# Reading a helical binding site: a nanobody on an MmcQ/YjbR family protein

Four different side chains of one binder lean on a single methionine. That methionine sits on a helix of the target, an MmcQ/YjbR family DNA-binding protein from Rhodobacterales, and the binder is a nanobody. Structures and binding effects alike are computed, taken from how a structure prediction model scores the interface; none is measured.

Target sequence: MTRAEFDTLCARHPGAVLSGPGELDAWKVGGKMFACFGHTDTRATNDDHAVVRCADAEMARMLIETGAAGKPAYFRGAWVRLDLAALDADEAAHRIAVSYDTIRAGLTKKAQAALPPRED

Starting binder sequence: QVQLVESVGGLVQPGDSLRLSCAASGPTFSKYNMAWFRQVPGKEREFVSHITWKGITFYADSVEGRFTISRDSAKRTVYLQMNTLAPEDTAAYYCAASRIFSDRYYLESRYDSWGQGTLVTVSS

Predicted structure:
């Protein structure tokens, strides 16, 4: 899929905001990244890869070890690297939803209350 | 390619236990994630349980606490221990395998190899 298609999927989540000029290229919820671009290797462009959060470090490790996702360069533990060119829309929507939900659930109750309601 | 053969199922009464086994052939059993699915005639195949190549287990809500998945690498076999069986557990049970782990292990599209299925009947 393209970066633009990936952005469209990210933007559907309540309170999702794309970073501004001068910031790290990322989608955020409650000021925390749930998708990051451009920090995958020294030759990657912002349109080649996305780094997203898994439910936990064990899930991330299993995805990486079996080749379902890549290891990110600058993120540790519960993060994985997605190759956008090889990513289908169904898998992208799932990876984004897991990342968004995990990051949102980790916010303070005050920060969560300031966001639009979660849709089921 | 891995070939999967389930044990013979059976006819049991409500509350009984039954253990299914799935023998895998091929050189790379230790690299496979294994699962059980079941199908009632006229319905879609549904997820029952999954065990990763590392031995981490997952269960459908309807069977959690009653069913236990396990594996034996020496015997190249995966097991499904089914306790407290109810008429709702009546189905054809299928063994499945995949080289690639997916956290959507409940989707049958994530599996490359399938057994022929074995019938388990729980009388009412």
């Amino acid at each position: 899929m393209t970066r633009a298609e990936f952005d469209t999927l990210c933007a559907r989540h309540p309170g999702a905001v794309l970073s501004g000029p001068g910031e790290l290229d990322a989608w955020k919820v409650g000021g925390k990244m749930f998708a990051c671009f451009g920090h995958t290797d020294t030759r990657a462009t912002n349109d080649d890869h996305a780094v997203v959060r898994c439910a936990d470090a064990e899930m991330a490790r299993m995805l990486i070890e079996t080749g379902a996702a890549g290891k990110p360069a600058y993120f540790r533990g519960a993060w994985v690297r997605l190759d956008l060119a090889a990513l289908d829309a169904d898998e992208a929507a799932h990876r984004i939803a897991v990342s968004y939900d995990t990051i949102r659930a980790g916010l303070t109750k005050k920060a969560q209350a300031a966001l639009p309601p979660r849709e089921d | 390619q891995v070939q999967l053969v389930e044990s013979v199922g059976g006819l049991v009464q409500p509350g009984d236990s039954l253990r299914l086994s799935c023998a895998a052939s091929g050189p790379t059993f230790s690299k496979y994630n294994m699962a059980w699915f079941r199908q009632v005639p006229g319905k879609e195949r549904e997820f029952v349980s999954h065990i990763t190549w590392k031995g981490i287990t997952f269960y459908a809500d309807s069977v959690e606490g009653r069913f236990t998945i396990s594996r034996d690498s020496a015997k190249r076999t995966v097991y499904l221990q089914m306790n407290t069986l109810a008429p709702e557990d009546t189905a054809a049970y299928y063994c499945a395998a995949s080289r690639i782990f997916s956290d959507r292990y409940y989707l049958e599209s994530r599996y490359d190899s399938w057994g022929q299925g074995t019938l388990v009947t729980v009388s009412s």

Numbering runs sequentially along each chain, so binder positions may differ from standard antibody schemes.

The methionine is the target's Met62. The binder's CDR2 loop covers it together with the target's Glu58, Met59, Glu65 and Thr66. The binder's CDR3 loop reaches from the target's Ala68 and Thr66 across to a charged stretch: Asp90, Glu91, His94 and Arg95. In each round, replacements are made in the best design so far, called the template.

## CDR2 over Met62, and the start of CDR3

Round 1. Binder Trp53, in CDR2, lies against the target's Met62, Glu65 and Thr66. I wonder if you could help me understand the effect of W53F on how well the binder recognises the target.

Result: Recognition is predicted to improve, and Phe53 joins the template. It touches the same three target residues. Phenylalanine is smaller but still aromatic, so a plausible reading is that it fits this spot with less crowding.

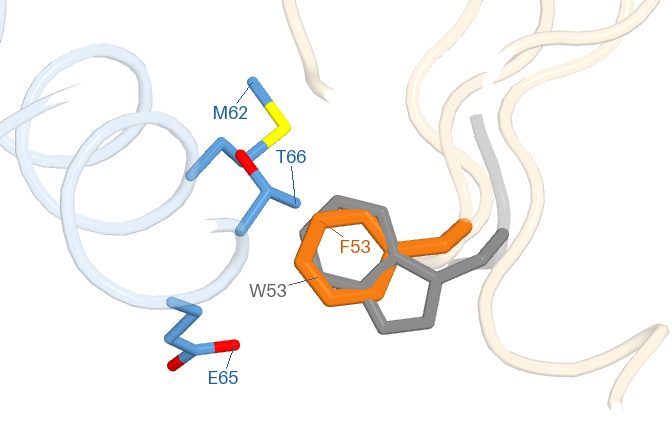
W53F in close-up, with the old side chain gray, the new one orange and the target's Met62, Glu65 and Thr66 blue. These views use one predicted model apiece and draw its polar contacts as dashes; the discussion ignores those that don't recur across predictions.

Round 2. Binder Arg99, early in CDR3, makes only marginal contact with the target's Thr66. Does R99H leave binding intact?

Result: No, the model expects it to impair binding, so Arg99 stays. His99 has the same marginal contact with Thr66, and the contacts do not explain the loss.

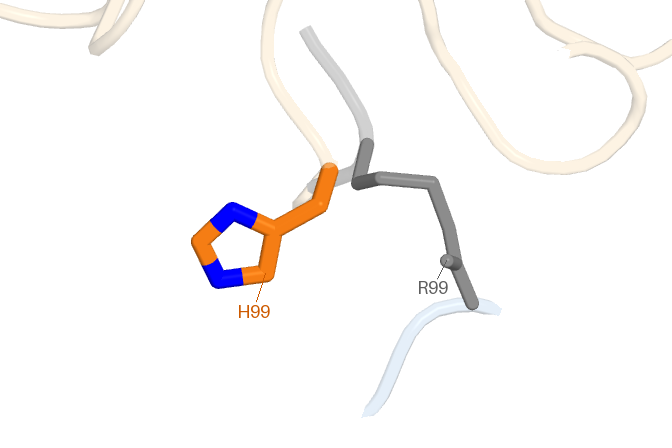
R99H in close-up, with no target residue near enough to be drawn.

Round 3. Binder Thr52, in CDR2, rests on the target's Met62. Tag the T52S variant with one of: better, worse, tie.

Result: Better, by prediction, and Ser52 enters the template. Ser52 still meets Met62, and the neighbouring binder Lys54 now lies against that methionine too. Serine is smaller than threonine by one methyl group, which may give its neighbour room.

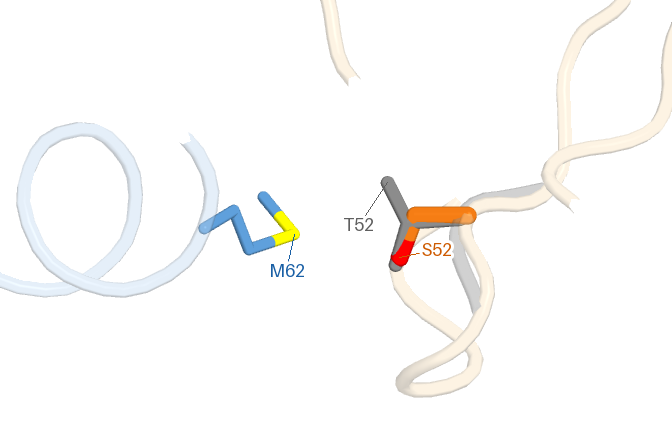
T52S in close-up, beside the target's Met62.

## CDR3 on the charged stretch and Met59

Round 4. Two replacements arrive together in CDR3. Binder Ile100 sits on the target's Ala68; binder Arg104 forms salt bridges with the target's Asp90 and Glu91 and lies against His94. I wonder if you could help me understand the effect of I100S with R104G on how well the binder recognises the target.

Result: Recognition is predicted to suffer severely, and the template is unchanged. The model gives no reliable placement, so new contacts cannot be read. Glycine has no side chain to pair with the two acids, and serine is less greasy than isoleucine; either loss could matter, and this round cannot separate them.

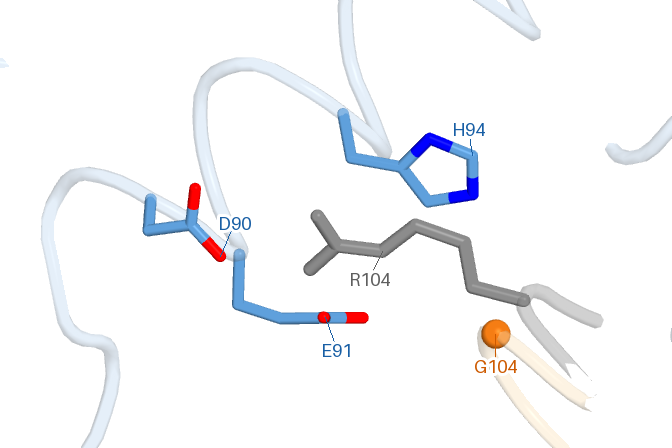
R104G in close-up, laid onto the earlier design's pose, with the target's Asp90, Glu91 and His94.

Round 5. Binder Asp103, in CDR3, hydrogen-bonds to the target's His94, rests against it, and forms a salt bridge with the target's Arg95. Does D103Y leave binding intact?

Result: No, it is predicted to impair binding heavily, and Asp103 stays. No trustworthy pose emerges for Tyr103. Tyrosine lacks the negative charge that pairs with Arg95, which probably contributes.

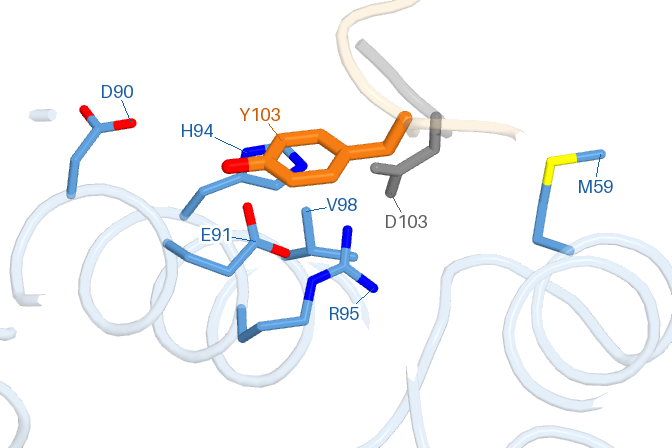
D103Y in close-up, laid onto the earlier design's pose, with the target's Met59, Asp90, Glu91, His94, Arg95 and Val98.

Round 6. Binder Phe101, in CDR3, nestles among the target's Met59, Met62, Leu63 and Thr66, while its backbone hydrogen-bonds to Thr66. Tag the F101Y variant with one of: better, worse, tie.

Result: Worse, by prediction, so Phe101 stays. Tyr101 keeps the backbone hydrogen bond and its contacts with Met62, Leu63 and Thr66, but loses Met59. Binder Phe58 also comes away from Met59, while binder Asp103 moves against it. The added hydroxyl is polar, and probably suits this largely greasy patch less well.

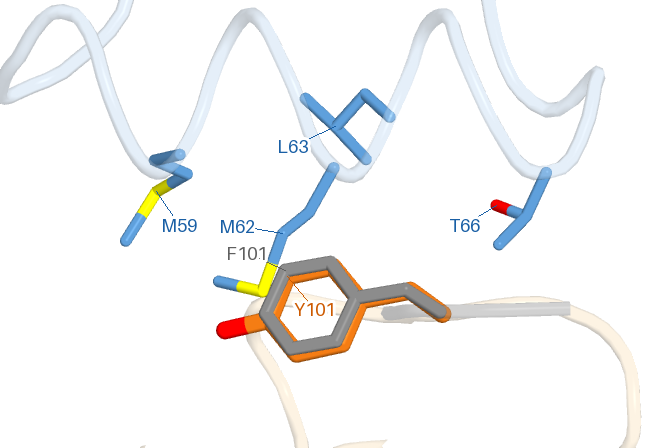
F101Y in close-up, with the target's Met59, Met62, Leu63 and Thr66.

Round 7. Binder Arg104 still holds the target's Asp90 and Glu91 by salt bridges and lies against His94. I wonder if you could help me understand the effect of R104K, which keeps the positive charge, on how well the binder recognises the target.

Result: Recognition is predicted to suffer greatly, and Arg104 stays. The model cannot place the variant with confidence. Positive charge alone seems not to be enough; arginine's larger charged group may be better able to serve two acids and a histidine at once.

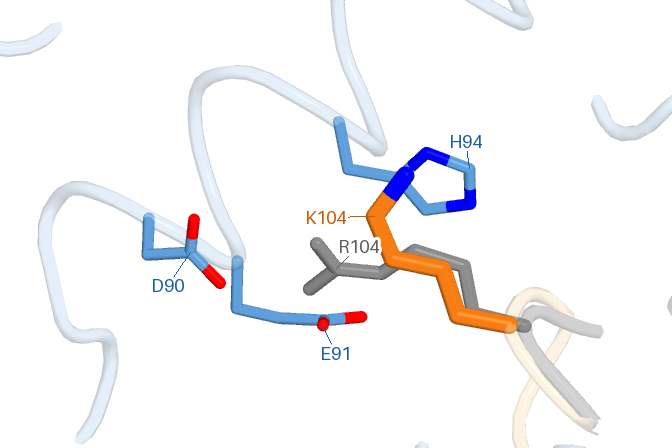
R104K in close-up, laid onto the earlier design's pose, with the target's Asp90, Glu91 and His94.

Round 8. Back at binder Asp103, partner of the target's His94 and Arg95, the new side chain is small and polar. Does D103T leave binding intact?

Result: No, a large loss is predicted, and the template stands. Again no dependable pose is available. Threonine can hydrogen-bond but has no charge, which suggests that the negative charge facing Arg95 matters.

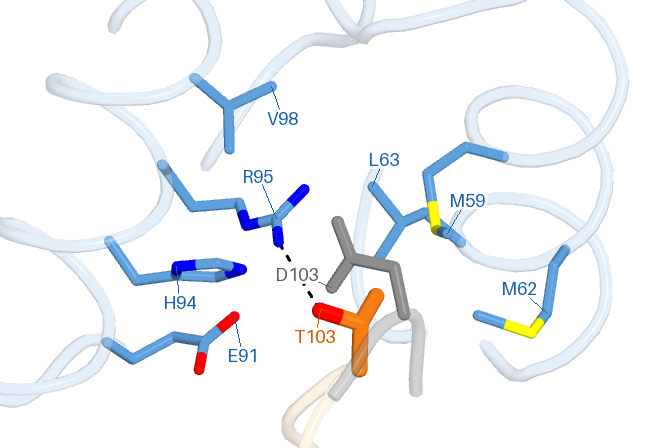
D103T in close-up, with the target's Met59, Met62, Leu63, Glu91, His94, Arg95 and Val98.

## The Glu65 side of CDR2, and CDR3 positions at the margin

Round 9. Two replacements come together. Binder Lys54, in CDR2, forms a salt bridge with the target's Glu65 and lies on Met62; binder Arg99, in CDR3, only grazes the target's Thr66. Tag the K54R, R99P variant with one of: better, worse, tie.

Result: Better, by prediction, and both replacements enter the template. Arg54 now forms salt bridges with the target's Glu58 and Glu65 and lies against Met62 and Arg61, though its charge sits close to Arg61's like charge. Pro99 grazes Thr66 as before. The extra acidic partner may help, but the pair was tested together, so the gain cannot be assigned to either one.

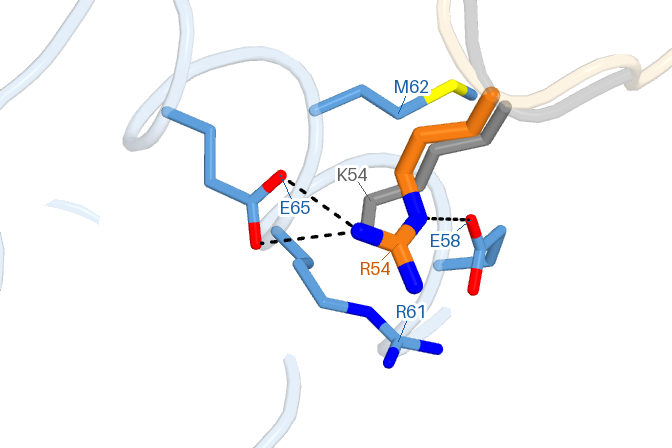
K54R in close-up, with the target's Glu58, Arg61, Met62 and Glu65.

Round 10. Binder Tyr105, in CDR3, has no lasting contact with the target. I wonder if you could help me understand the effect of Y105P on how well the binder recognises the target.

Result: Recognition is predicted to look essentially the same, and the template keeps Tyr105. Pro105 has no lasting contact either, which fits a position that contributes little directly.

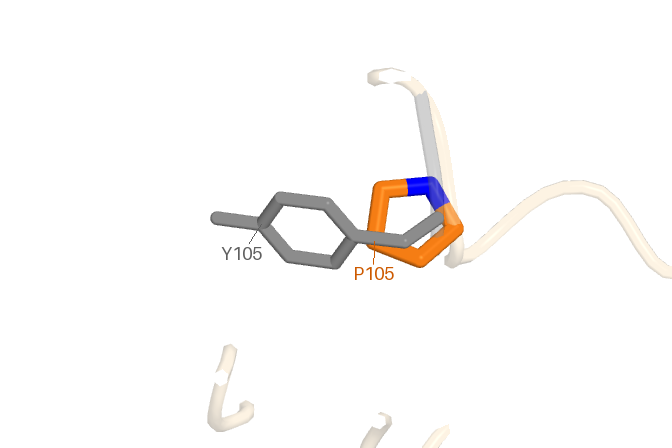
Y105P in close-up, with no target residue near enough to be drawn.

Round 11. In the current template, binder Ser52 makes only slight contact with the target's Met62. Does S52T, which restores the starting residue, leave binding intact?

Result: No, the prediction is that it impairs binding, and Ser52 stays. Thr52 actually rests more fully on Met62, so more contact does not mean a better design here. As in round 3, the smaller side chain is favored, perhaps because it crowds its surroundings less.

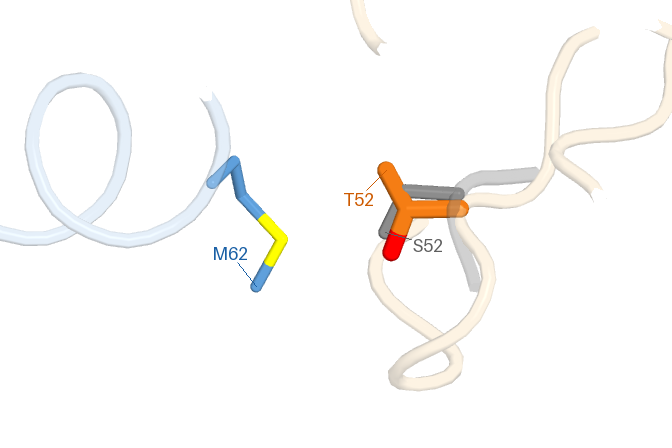
S52T in close-up, beside the target's Met62.

## CDR3 from Leu63 to the acidic pair

Round 12. Binder Asp103 still bonds to the target's His94 and Arg95. Tag the D103L variant, greasy and uncharged, with one of: better, worse, tie.

Result: Worse, by a wide predicted margin, and Asp103 stays. The pose is too uncertain to read. Like tyrosine and threonine before it, leucine cannot offer Arg95 a negative charge.

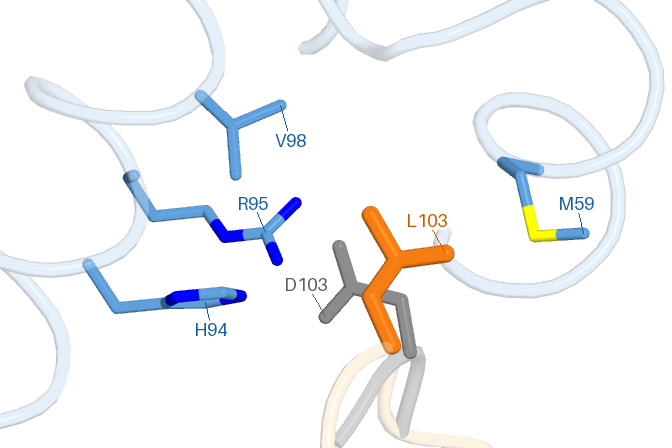
D103L in close-up, laid onto the earlier design's pose, with the target's Met59, His94, Arg95 and Val98.

Round 13. Two CDR3 replacements are paired. Binder Pro99 grazes the target's Thr66, and binder Ser102 grazes the target's Leu63. I wonder if you could help me understand the effect of P99L with S102A on how well the binder recognises the target.

Result: Recognition is predicted to suffer badly, and neither replacement is kept. No firm pose results. Such slight contacts do not explain so large a loss, and the two cannot be told apart.

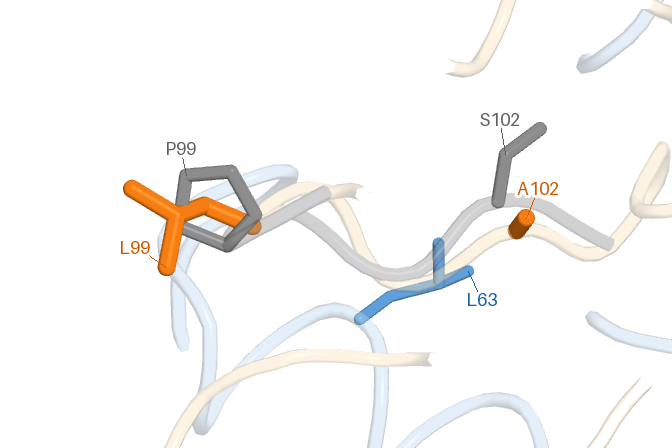
P99L and S102A in close-up, laid onto the earlier design's pose, with the target's Leu63.

Round 14. Binder Ser102, beside the target's Leu63, is now replaced alone. Does S102R leave binding intact?

Result: No, a severe loss is predicted, and Ser102 stays. The variant has no pose worth interpreting. Arginine is much larger than serine and charged, so it may simply not fit beside Leu63.

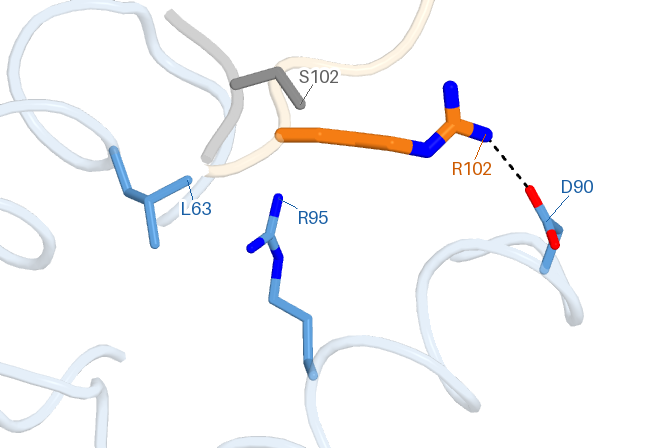
S102R in close-up, with the target's Leu63, Asp90 and Arg95.

Round 15. Binder Pro99, at the edge of the target's Thr66, is also replaced alone. Tag the P99D variant with one of: better, worse, tie.

Result: Tie, by prediction, and the template keeps Pro99. Asp99 makes the same faint contact with Thr66, consistent with a marginal position that can accept this change.

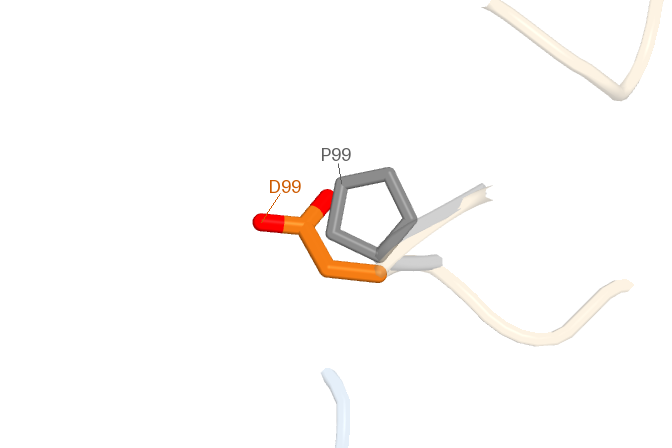
P99D in close-up, with no target residue near enough to be drawn.

Round 16. Binder Arg104 spans the target's Asp90, Glu91 and His94. I wonder if you could help me understand the effect of R104N, polar but uncharged, on how well the binder recognises the target.

Result: Recognition is predicted to suffer very strongly, and Arg104 stays. No credible pose is found. Asparagine is shorter and has no positive charge for the two acids, a likely cause.

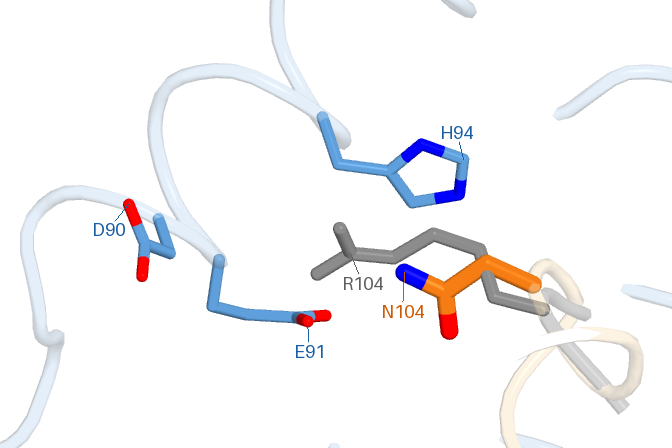
R104N in close-up, with the target's Asp90, Glu91 and His94.

## The finished design

The best design overall is the template from round 9, which carries W53F, T52S, K54R and R99P. It is predicted to bind far better than the starting design, with a confidently modelled interface.

Final binder sequence: QVQLVESVGGLVQPGDSLRLSCAASGPTFSKYNMAWFRQVPGKEREFVSHISFRGITFYADSVEGRFTISRDSAKRTVYLQMNTLAPEDTAAYYCAASPIFSDRYYLESRYDSWGQGTLVTVSS

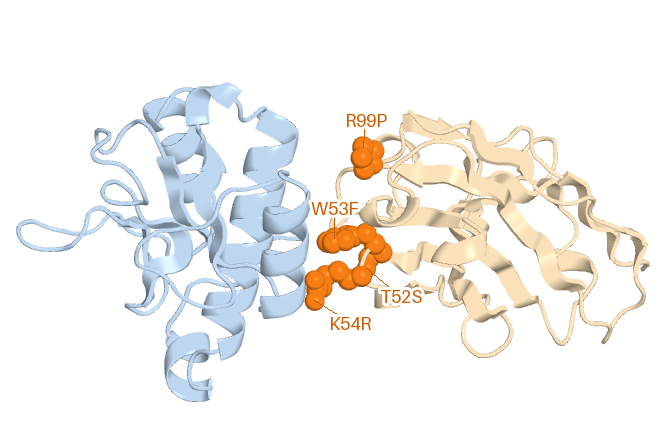
The whole final complex, with the target pale blue, the binder pale orange and the side chains that differ from the start shown as orange spheres.

## What this target wants from a binder

The predictions favor a greasy CDR2 face with a positive charge at its edge. Phenylalanine at binder position 53 is preferred to tryptophan over the target's Met62, Glu65 and Thr66, and serine at 52 is preferred to threonine in both directions tested. Arginine at 54 can reach the target's Glu58 and Glu65, though its benefit was never separated from that of R99P.

In CDR3, the predictions favor keeping phenylalanine at 101 among the target's Met59, Met62 and Leu63, aspartate at 103 for His94 and Arg95, and arginine at 104 for Asp90, Glu91 and His94. Avoid uncharged side chains at 103. At 104, even lysine is predicted to fail. Avoid arginine at 102; alanine there remains unresolved.

Position 99 accepts proline or aspartate, but histidine did worse than arginine in an earlier template, and leucine was tried only alongside S102A. Position 105 tolerates proline. Binder Ile56, Phe58 and Arg110 also touch the target but were never replaced, and Ile100 was changed only together with Arg104, so their individual importance remains open.